# Designing a nanobody against a Xanthomonadaceae helix-turn-helix transcriptional regulator

Target sequence: MEPHCTNMLRIGEVCRRTGLSKSQVHRLTADFGFPRPIKLGKRATAWIEAEVESWLQQRITATREVA

Starting nanobody, numbered sequentially along the chain: QVQLQESGGGLVMTGGSLRLSCAVSGRTSSISSMAWFRQAPGKEREFVSGMNWLFGYTYSADSVKDRFTISRDKTKNTVYLQMNSLKPEDTAVYYCAAKGVRNLGGFRNEKDYDYWGQGTQVTVSS

Computed backbone of the complex, before any changes:
Amino acid sequence: MEPHCTNMLRIGEVCRRTGLSKSQVHRLTADFGFPRPIKLGKRATAWIEAEVESWLQQRITATREVA
Amino acid sequence: QVQLQESGGGLVMTGGSLRLSCAVSGRTSSISSMAWFRQAPGKEREFVSGMNWLFGYTYSADSVKDRFTISRDKTKNTVYLQMNSLKPEDTAVYYCAAKGVRNLGGFRNEKDYDYWGQGTQVTVSS
Repeated sequence: MEPHCTNMLRIGEVCRRTGLSKSQVHRLTADFGFPRPIKLGKRATAWIEAEVESWLQQRITATREVA
Repeated sequence: QVQLQESGGGLVMTGGSLRLSCAVSGRTSSISSMAWFRQAPGKEREFVSGMNWLFGYTYSADSVKDRFTISRDKTKNTVYLQMNSLKPEDTAVYYCAAKGVRNLGGFRNEKDYDYWGQGTQVTVSS
């Protein structure tokens, strides 16, 4: 049986994939506009890859709709 | 174009309950957040409760967080506000609002919401 693992992203990869700055990611997270992170330790925070990709897909879909 | 229509308002006694509904139509895939705001006579419109559309995270103003619950039915494109333990100070016109995905503004500021319903009156009598 192949293992299925949840991929986790750190802030740097989140920024690279989304185009957001670190401060934008934190602000959106605090305002419930971005996937909620998981704390891995006192100074270690991560985001679930699938959730970040879903957030991106929502924006892509909305941008491509005819107004 | 997103259209919002509130319903479910009315007259209720102190301590009673109401459930407001907001029917959402149009290009709903463009919505990032939904919220309820209210405006009492002689006051500015204020945030009541909001929901992240994609992930379902919710947030309610401190004055209502133990009494009001926002929810949605994805199959009907409908957002609800369950209001329990109503008080006279909850008397207001309640507005449903939607924020588009292009707007990265915050959850609670009415200026960040692109689409608004016409409002539904809630009156709580003593």

All structures and binding outcomes here are computed predictions, not measurements.

## 1. Candidate Tyr57Leu/Leu104Trp

Problem: What is the predicted effect of Tyr57Leu/Leu104Trp on binding?

Solution: Negative. The binder's CDR2 Tyr57 originally rests against target loop residues Phe32, Pro35 and Arg36, hydrogen-bonding to the Arg36 backbone. Its CDR3 Leu104 meets target Leu28 and Trp55. The candidate has no reliable pose; either the lost tyrosine or the bulky tryptophan could be responsible.

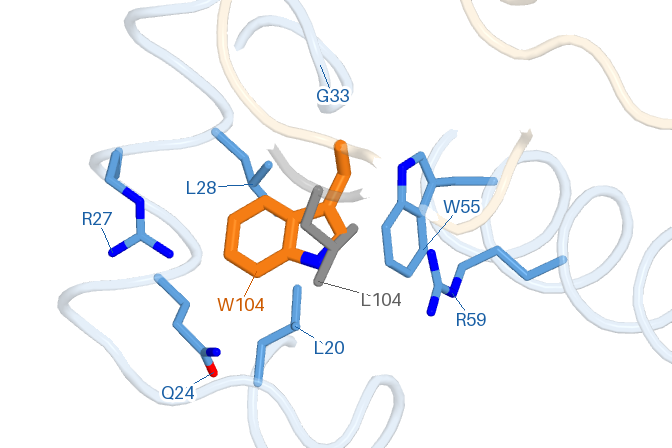
Leu104Trp, laid onto the earlier pose near target Leu28 and Trp55, with the old side chain gray, the new one orange and target residues blue. Dashes in these pictures mark polar contacts in a single prediction; the discussion ignores those that don't recur across predictions.

## 2. Candidate Arg27Met/Tyr57Trp

Problem: Is Arg27Met/Tyr57Trp predicted to strengthen the binder's hold?

Solution: No, predicted binding weakens, and the pose becomes uncertain. The binder's CDR1 Arg27 only grazes target Glu65, Val66 and Ala67, so replacing the better-connected Tyr57 is the likelier cause.

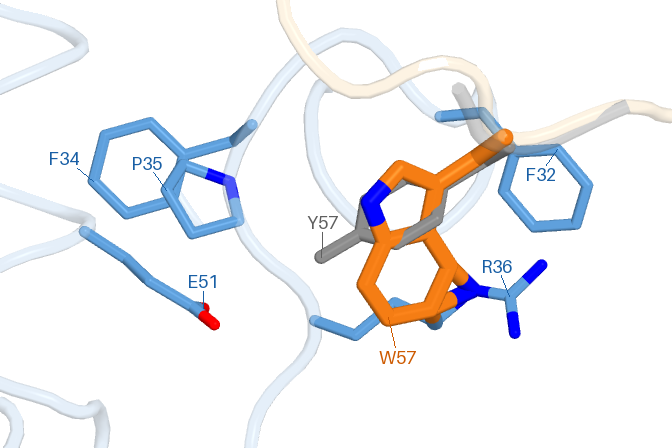
Tyr57Trp beside target Phe32, Pro35 and Arg36.

## 3. Candidate Tyr57Val/Phe107His

Problem: Is Tyr57Val/Phe107His predicted to bind more tightly than the best design so far?

Solution: No, less tightly. Binder Tyr57 and CDR3 Phe107 both lie against target Phe32. A short valine and a more polar histidine probably cover that ring poorly, though no dependable pose emerges to show it.

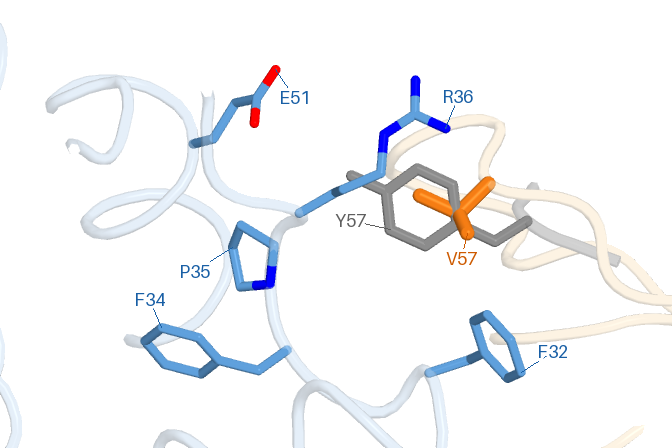
Tyr57Val beside target Phe32, Pro35 and Arg36.

## 4. Candidate Ser29Tyr/Ser30Ala

Problem: How does Ser29Tyr/Ser30Ala affect predicted binding?

Solution: The effect is about neutral. In CDR1, binder position 29 trades a hydrogen bond to target Glu65 for packing against Ala62, which the new Ala30 also brushes. Gain and loss may cancel. The starting design stays.

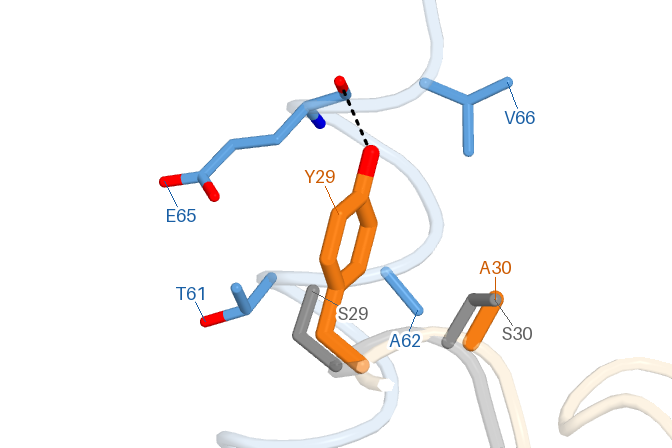
Ser29Tyr/Ser30Ala near target Ala62 and Glu65.

## 5. Candidate Ser32Glu/Tyr113Met

Problem: Does Ser32Glu/Tyr113Met strengthen the modelled hold on the target?

Solution: Yes, predicted binding strengthens, and both substitutions are kept. Binder Ser32 in CDR1 only skims target Gln58, whereas glutamate forms a salt bridge with Arg59. CDR3 position 113 has no steady contact either way.

Binder Arg108 also adds packing and a backbone hydrogen bond with target Asp31. These gains seem to outweigh binder Lys99 approaching the like-charged target Arg59, and the loss of hydrogen bonds from binder Ser29, Ile31 and Asn52.

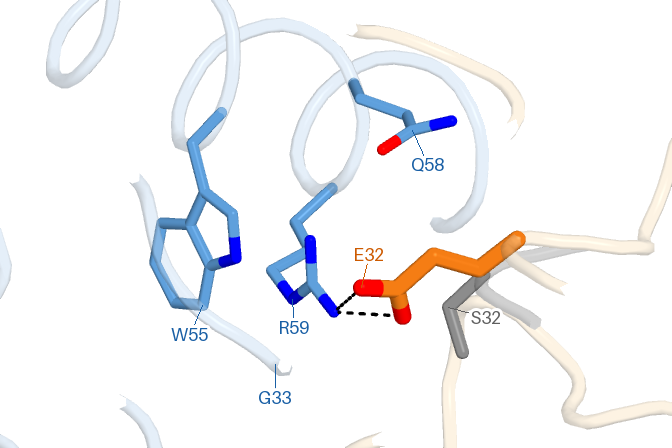
Ser32Glu near target Gln58 and Arg59.

## 6. Candidate Arg27Lys/Gly106Asn

Problem: Is Arg27Lys/Gly106Asn expected to bind more tightly than the best design so far?

Solution: Yes, more tightly, and both are carried forward. In the binder's CDR3, Gly106 hardly reaches the target, but asparagine's amide can pair with a carboxylate, and it hydrogen-bonds and nestles against target Asp31. Binder Lys27, like the arginine, makes only light contact.

Binder Ile31 and Asn52 regain hydrogen bonds to target Gln58 and Phe32, and the Leu104 backbone bonds to target Arg27. Target Arg59 loses both its salt bridge to binder Glu32 and its closeness to Lys99.

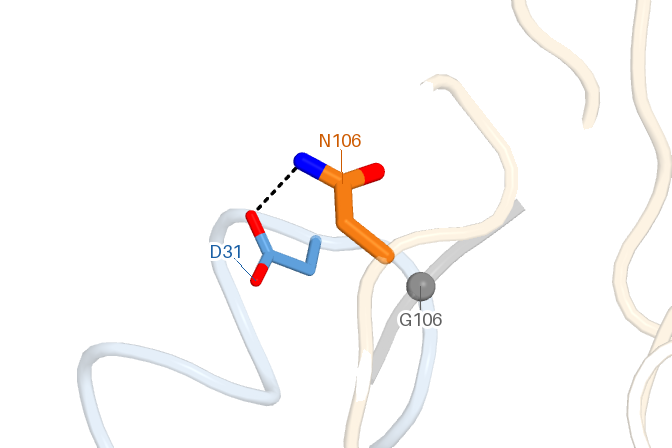
Gly106Asn beside target Asp31, with the old binder laid onto the new pose.

## 7. Candidate Phe55Tyr/Asn106Gly

Problem: What does Phe55Tyr/Asn106Gly do to predicted binding?

Solution: Harm. The binder's CDR2 Phe55 fits against target Pro35, Glu51 and Trp55, while tyrosine makes only glancing contacts, perhaps because its hydroxyl fits badly. Glycine gives up the bond to target Asp31, and the hydrogen bonds just gained elsewhere vanish. The returning Glu32 salt bridge does not make up the difference.

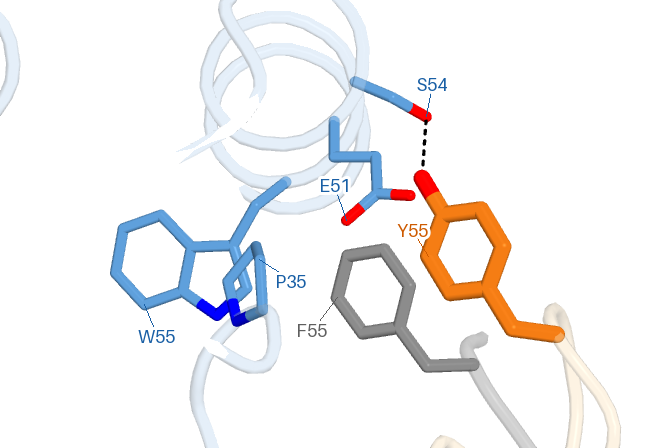
Phe55Tyr near target Pro35, Glu51 and Trp55.

## 8. Candidate Ser30Gly/Tyr57Trp

Problem: Is Ser30Gly/Tyr57Trp predicted to strengthen the binder's grip?

Solution: No, predicted binding is far weaker, with no trustworthy pose. Binder Ser30 merely brushes target Ala62. Glycine may loosen CDR1, but suspicion again falls on tryptophan, whose larger ring may not fit beside target Pro35 and Arg36.

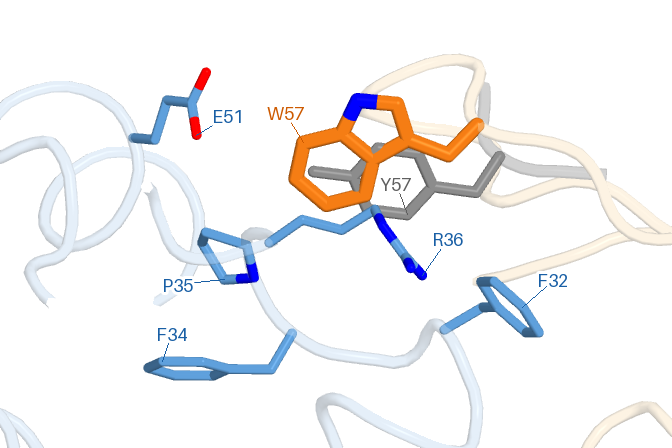
Tyr57Trp near target Pro35 and Arg36.

## 9. Candidate Tyr57Asn

Problem: Is Tyr57Asn predicted to bind more tightly than the best design so far?

Solution: No, far less tightly, and the pose is unresolved. This lone substitution shows that binder Tyr57 matters in the model. Asparagine can hydrogen-bond, but probably lacks the reach to meet the target's Arg36 backbone and the ring to cover Pro35.

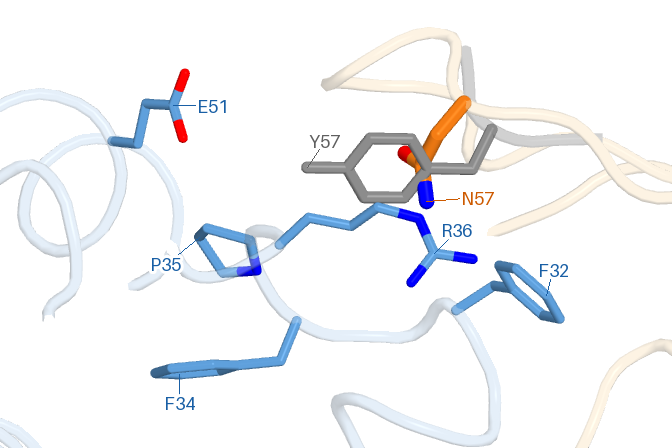
Tyr57Asn near target Pro35 and Arg36.

## 10. Candidate Gly100Pro

Problem: What is the predicted effect of Gly100Pro?

Solution: Roughly neutral. Neither residue at this binder CDR3 position touches the target consistently, and the loop apparently tolerates proline's rigidity. Glycine stays.

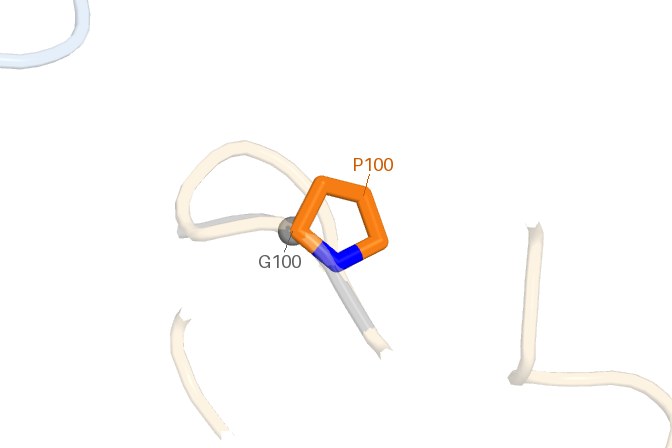
Gly100Pro, with no target residue close enough to draw.

## 11. Candidate Asn52Tyr/Phe55Tyr

Problem: Does Asn52Tyr/Phe55Tyr strengthen the computed hold on the target?

Solution: No, predicted binding is much weaker. The binder's CDR2 Asn52 hydrogen-bonds to the backbone of target Phe32, while binder Phe55 covers target Pro35 and Trp55. The larger tyrosines may crowd these sites, but the pose is too uncertain to tell.

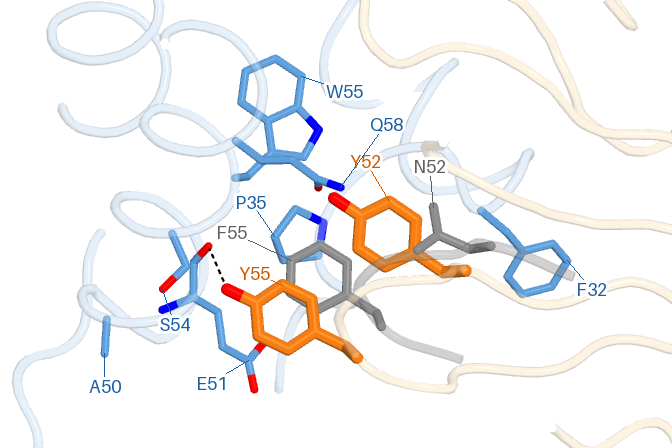
Asn52Tyr/Phe55Tyr near target Phe32, Pro35, Glu51 and Trp55.

## 12. Candidate Lys99Leu

Problem: Is Lys99Leu expected to bind more tightly than the best design so far?

Solution: Yes, more tightly, so it is kept. Neither side chain at this binder CDR3 position makes steady target contact, but binder Leu104 regains its packing against target Trp55. The benefit looks indirect: leucine may settle the loop, or help by removing a positive charge that earlier models place near target Arg59.

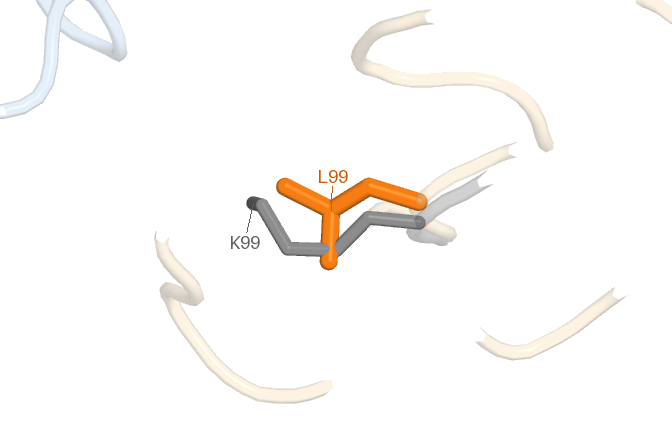
Lys99Leu, with no target residue near enough to show.

## 13. Candidate Ser29Phe/Tyr57Phe

Problem: What effect does Ser29Phe/Tyr57Phe have on predicted binding?

Solution: A negative one. Binder Phe57 keeps the ring contacts with target Phe32, Pro35 and Arg36 but, lacking a hydroxyl, loses the backbone hydrogen bond. Binder Phe29 lies against target Ala62 and Glu65 instead of hydrogen-bonding to Glu65, and binder Lys27 loses its hold there too. Either substitution could contribute.

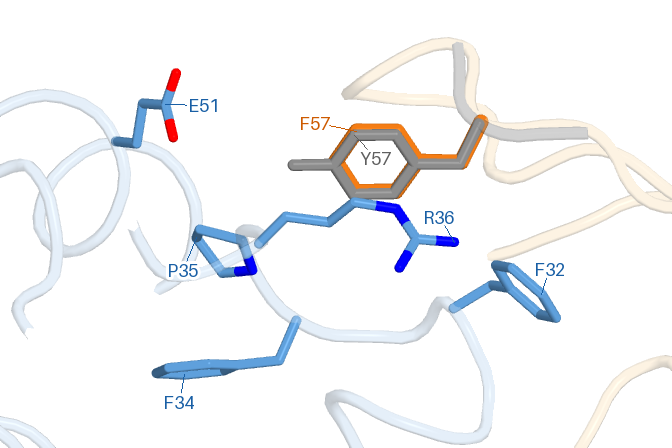
Tyr57Phe beside target Phe32, Pro35 and Arg36.

## 14. Candidate Glu32Tyr/Leu54Phe

Problem: Is Glu32Tyr/Leu54Phe predicted to strengthen the binder's hold?

Solution: No, predicted binding is far weaker. Binder Glu32 touches the target only lightly at this stage, whereas tyrosine presses against Gly33, Gln58 and Arg59 and hydrogen-bonds to the Gly33 backbone and Trp55. In CDR2, Phe54 meets target Ser54 and Gln58 as leucine does.

Elsewhere, binder Lys27 loses its bond to target Glu65, and binder Phe55 leaves Glu51. The contacts do not explain so large a drop; added bulk or lost negative charge may contribute.

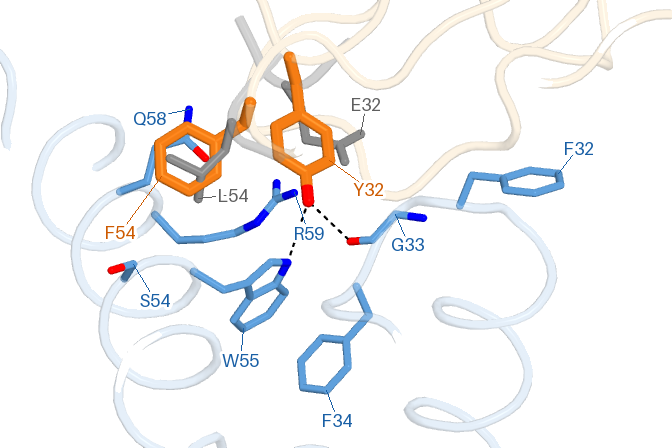
Glu32Tyr/Leu54Phe near target Gly33, Ser54, Trp55, Gln58 and Arg59.

## 15. Candidate Trp53Leu/Arg102Leu

Problem: Is Trp53Leu/Arg102Leu predicted to bind more tightly than the best design so far?

Solution: Yes, more tightly, and both are kept. The binder's CDR3 Arg102 has no steady contact, but leucine settles against target Arg59, and binder Glu32 recovers its salt bridge there. An uncharged side chain plausibly suits this arginine better than another positive one. CDR2 position 53 has no steady contact before or after, though an indirect contribution remains possible.

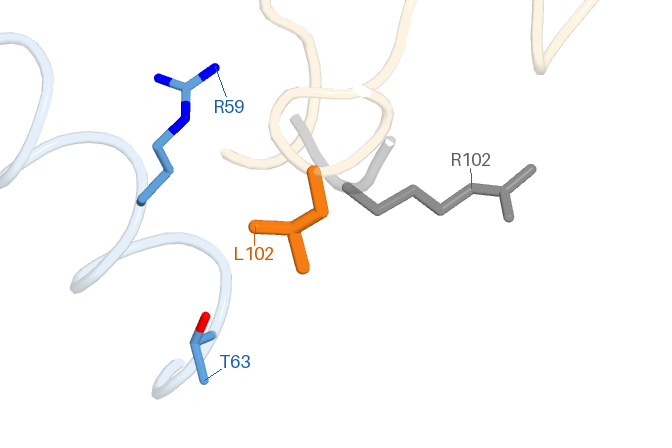
Arg102Leu near target Arg59 and Thr63.

## 16. Candidate Glu32Pro/Asn52Thr

Problem: What is the predicted effect of Glu32Pro/Asn52Thr, in brief?

Solution: Strongly negative. Binder Pro32 cannot form the salt bridge to target Arg59 and only grazes Gln58. Binder Thr52 touches target Phe32 without asparagine's hydrogen bond to its backbone. Binder Lys27 also loses its bonds to target Ala62 and Glu65. Together, these polar losses probably explain the drop.

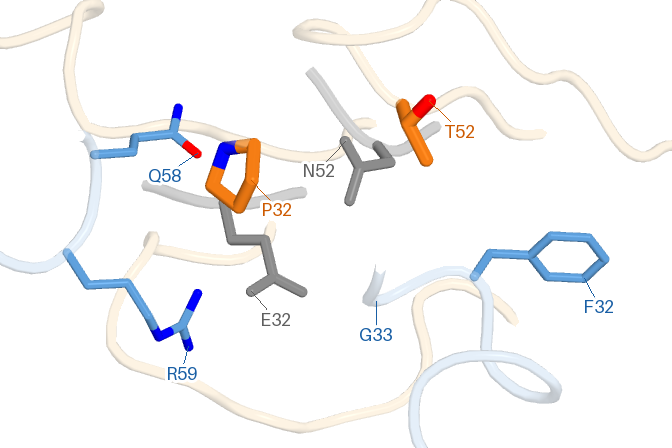
Glu32Pro/Asn52Thr near target Phe32, Gln58 and Arg59.

## The final design

The best design overall is candidate 15, which has a confidently modelled interface and is predicted to bind far better than the start. It carries Arg27Lys/Ser32Glu/Trp53Leu/Lys99Leu/Arg102Leu/Gly106Asn/Tyr113Met.

Final sequence: QVQLQESGGGLVMTGGSLRLSCAVSGKTSSIESMAWFRQAPGKEREFVSGMNLLFGYTYSADSVKDRFTISRDKTKNTVYLQMNSLKPEDTAVYYCAALGVLNLGNFRNEKDMDYWGQGTQVTVSS

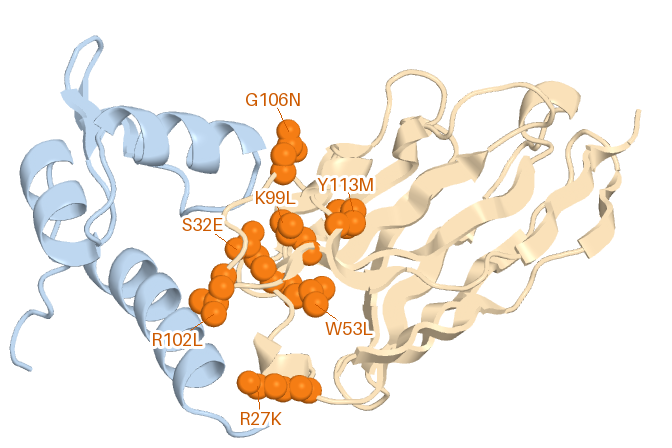
The final complex, with the target pale blue, the binder pale orange and side chains that differ from the start as orange spheres.

## What this target wants from a binder

At the target's loop from Phe32 to Arg36, the predictions favor aromatic packing combined with hydrogen bonds to the backbone. Binder Tyr57 supplies both, and every candidate replacing it fares worse, though only asparagine is tried alone. Binder Asn52 bonds to the Phe32 backbone, while Tyr59 and Phe107 lie against that residue.

Along the target helix from Glu51 to Ala62, the predictions favor nonpolar side chains at binder Leu54, Phe55, Val101, Leu102 and Leu104. Around target Arg59, they favor an acidic partner, binder Glu32, and leucines in place of positive charges at 99 and 102. Target Asp31 takes a hydrogen bond from binder Asn106 and a salt bridge from Arg108, while binder Lys27 and Ser29 hydrogen-bond at target Glu65.

The predictions argue against replacing Tyr57 and, less firmly because the substitutions come in pairs, against giving up Asn52 or Glu32, adding a hydroxyl to Phe55, or placing larger rings at 54 and 104.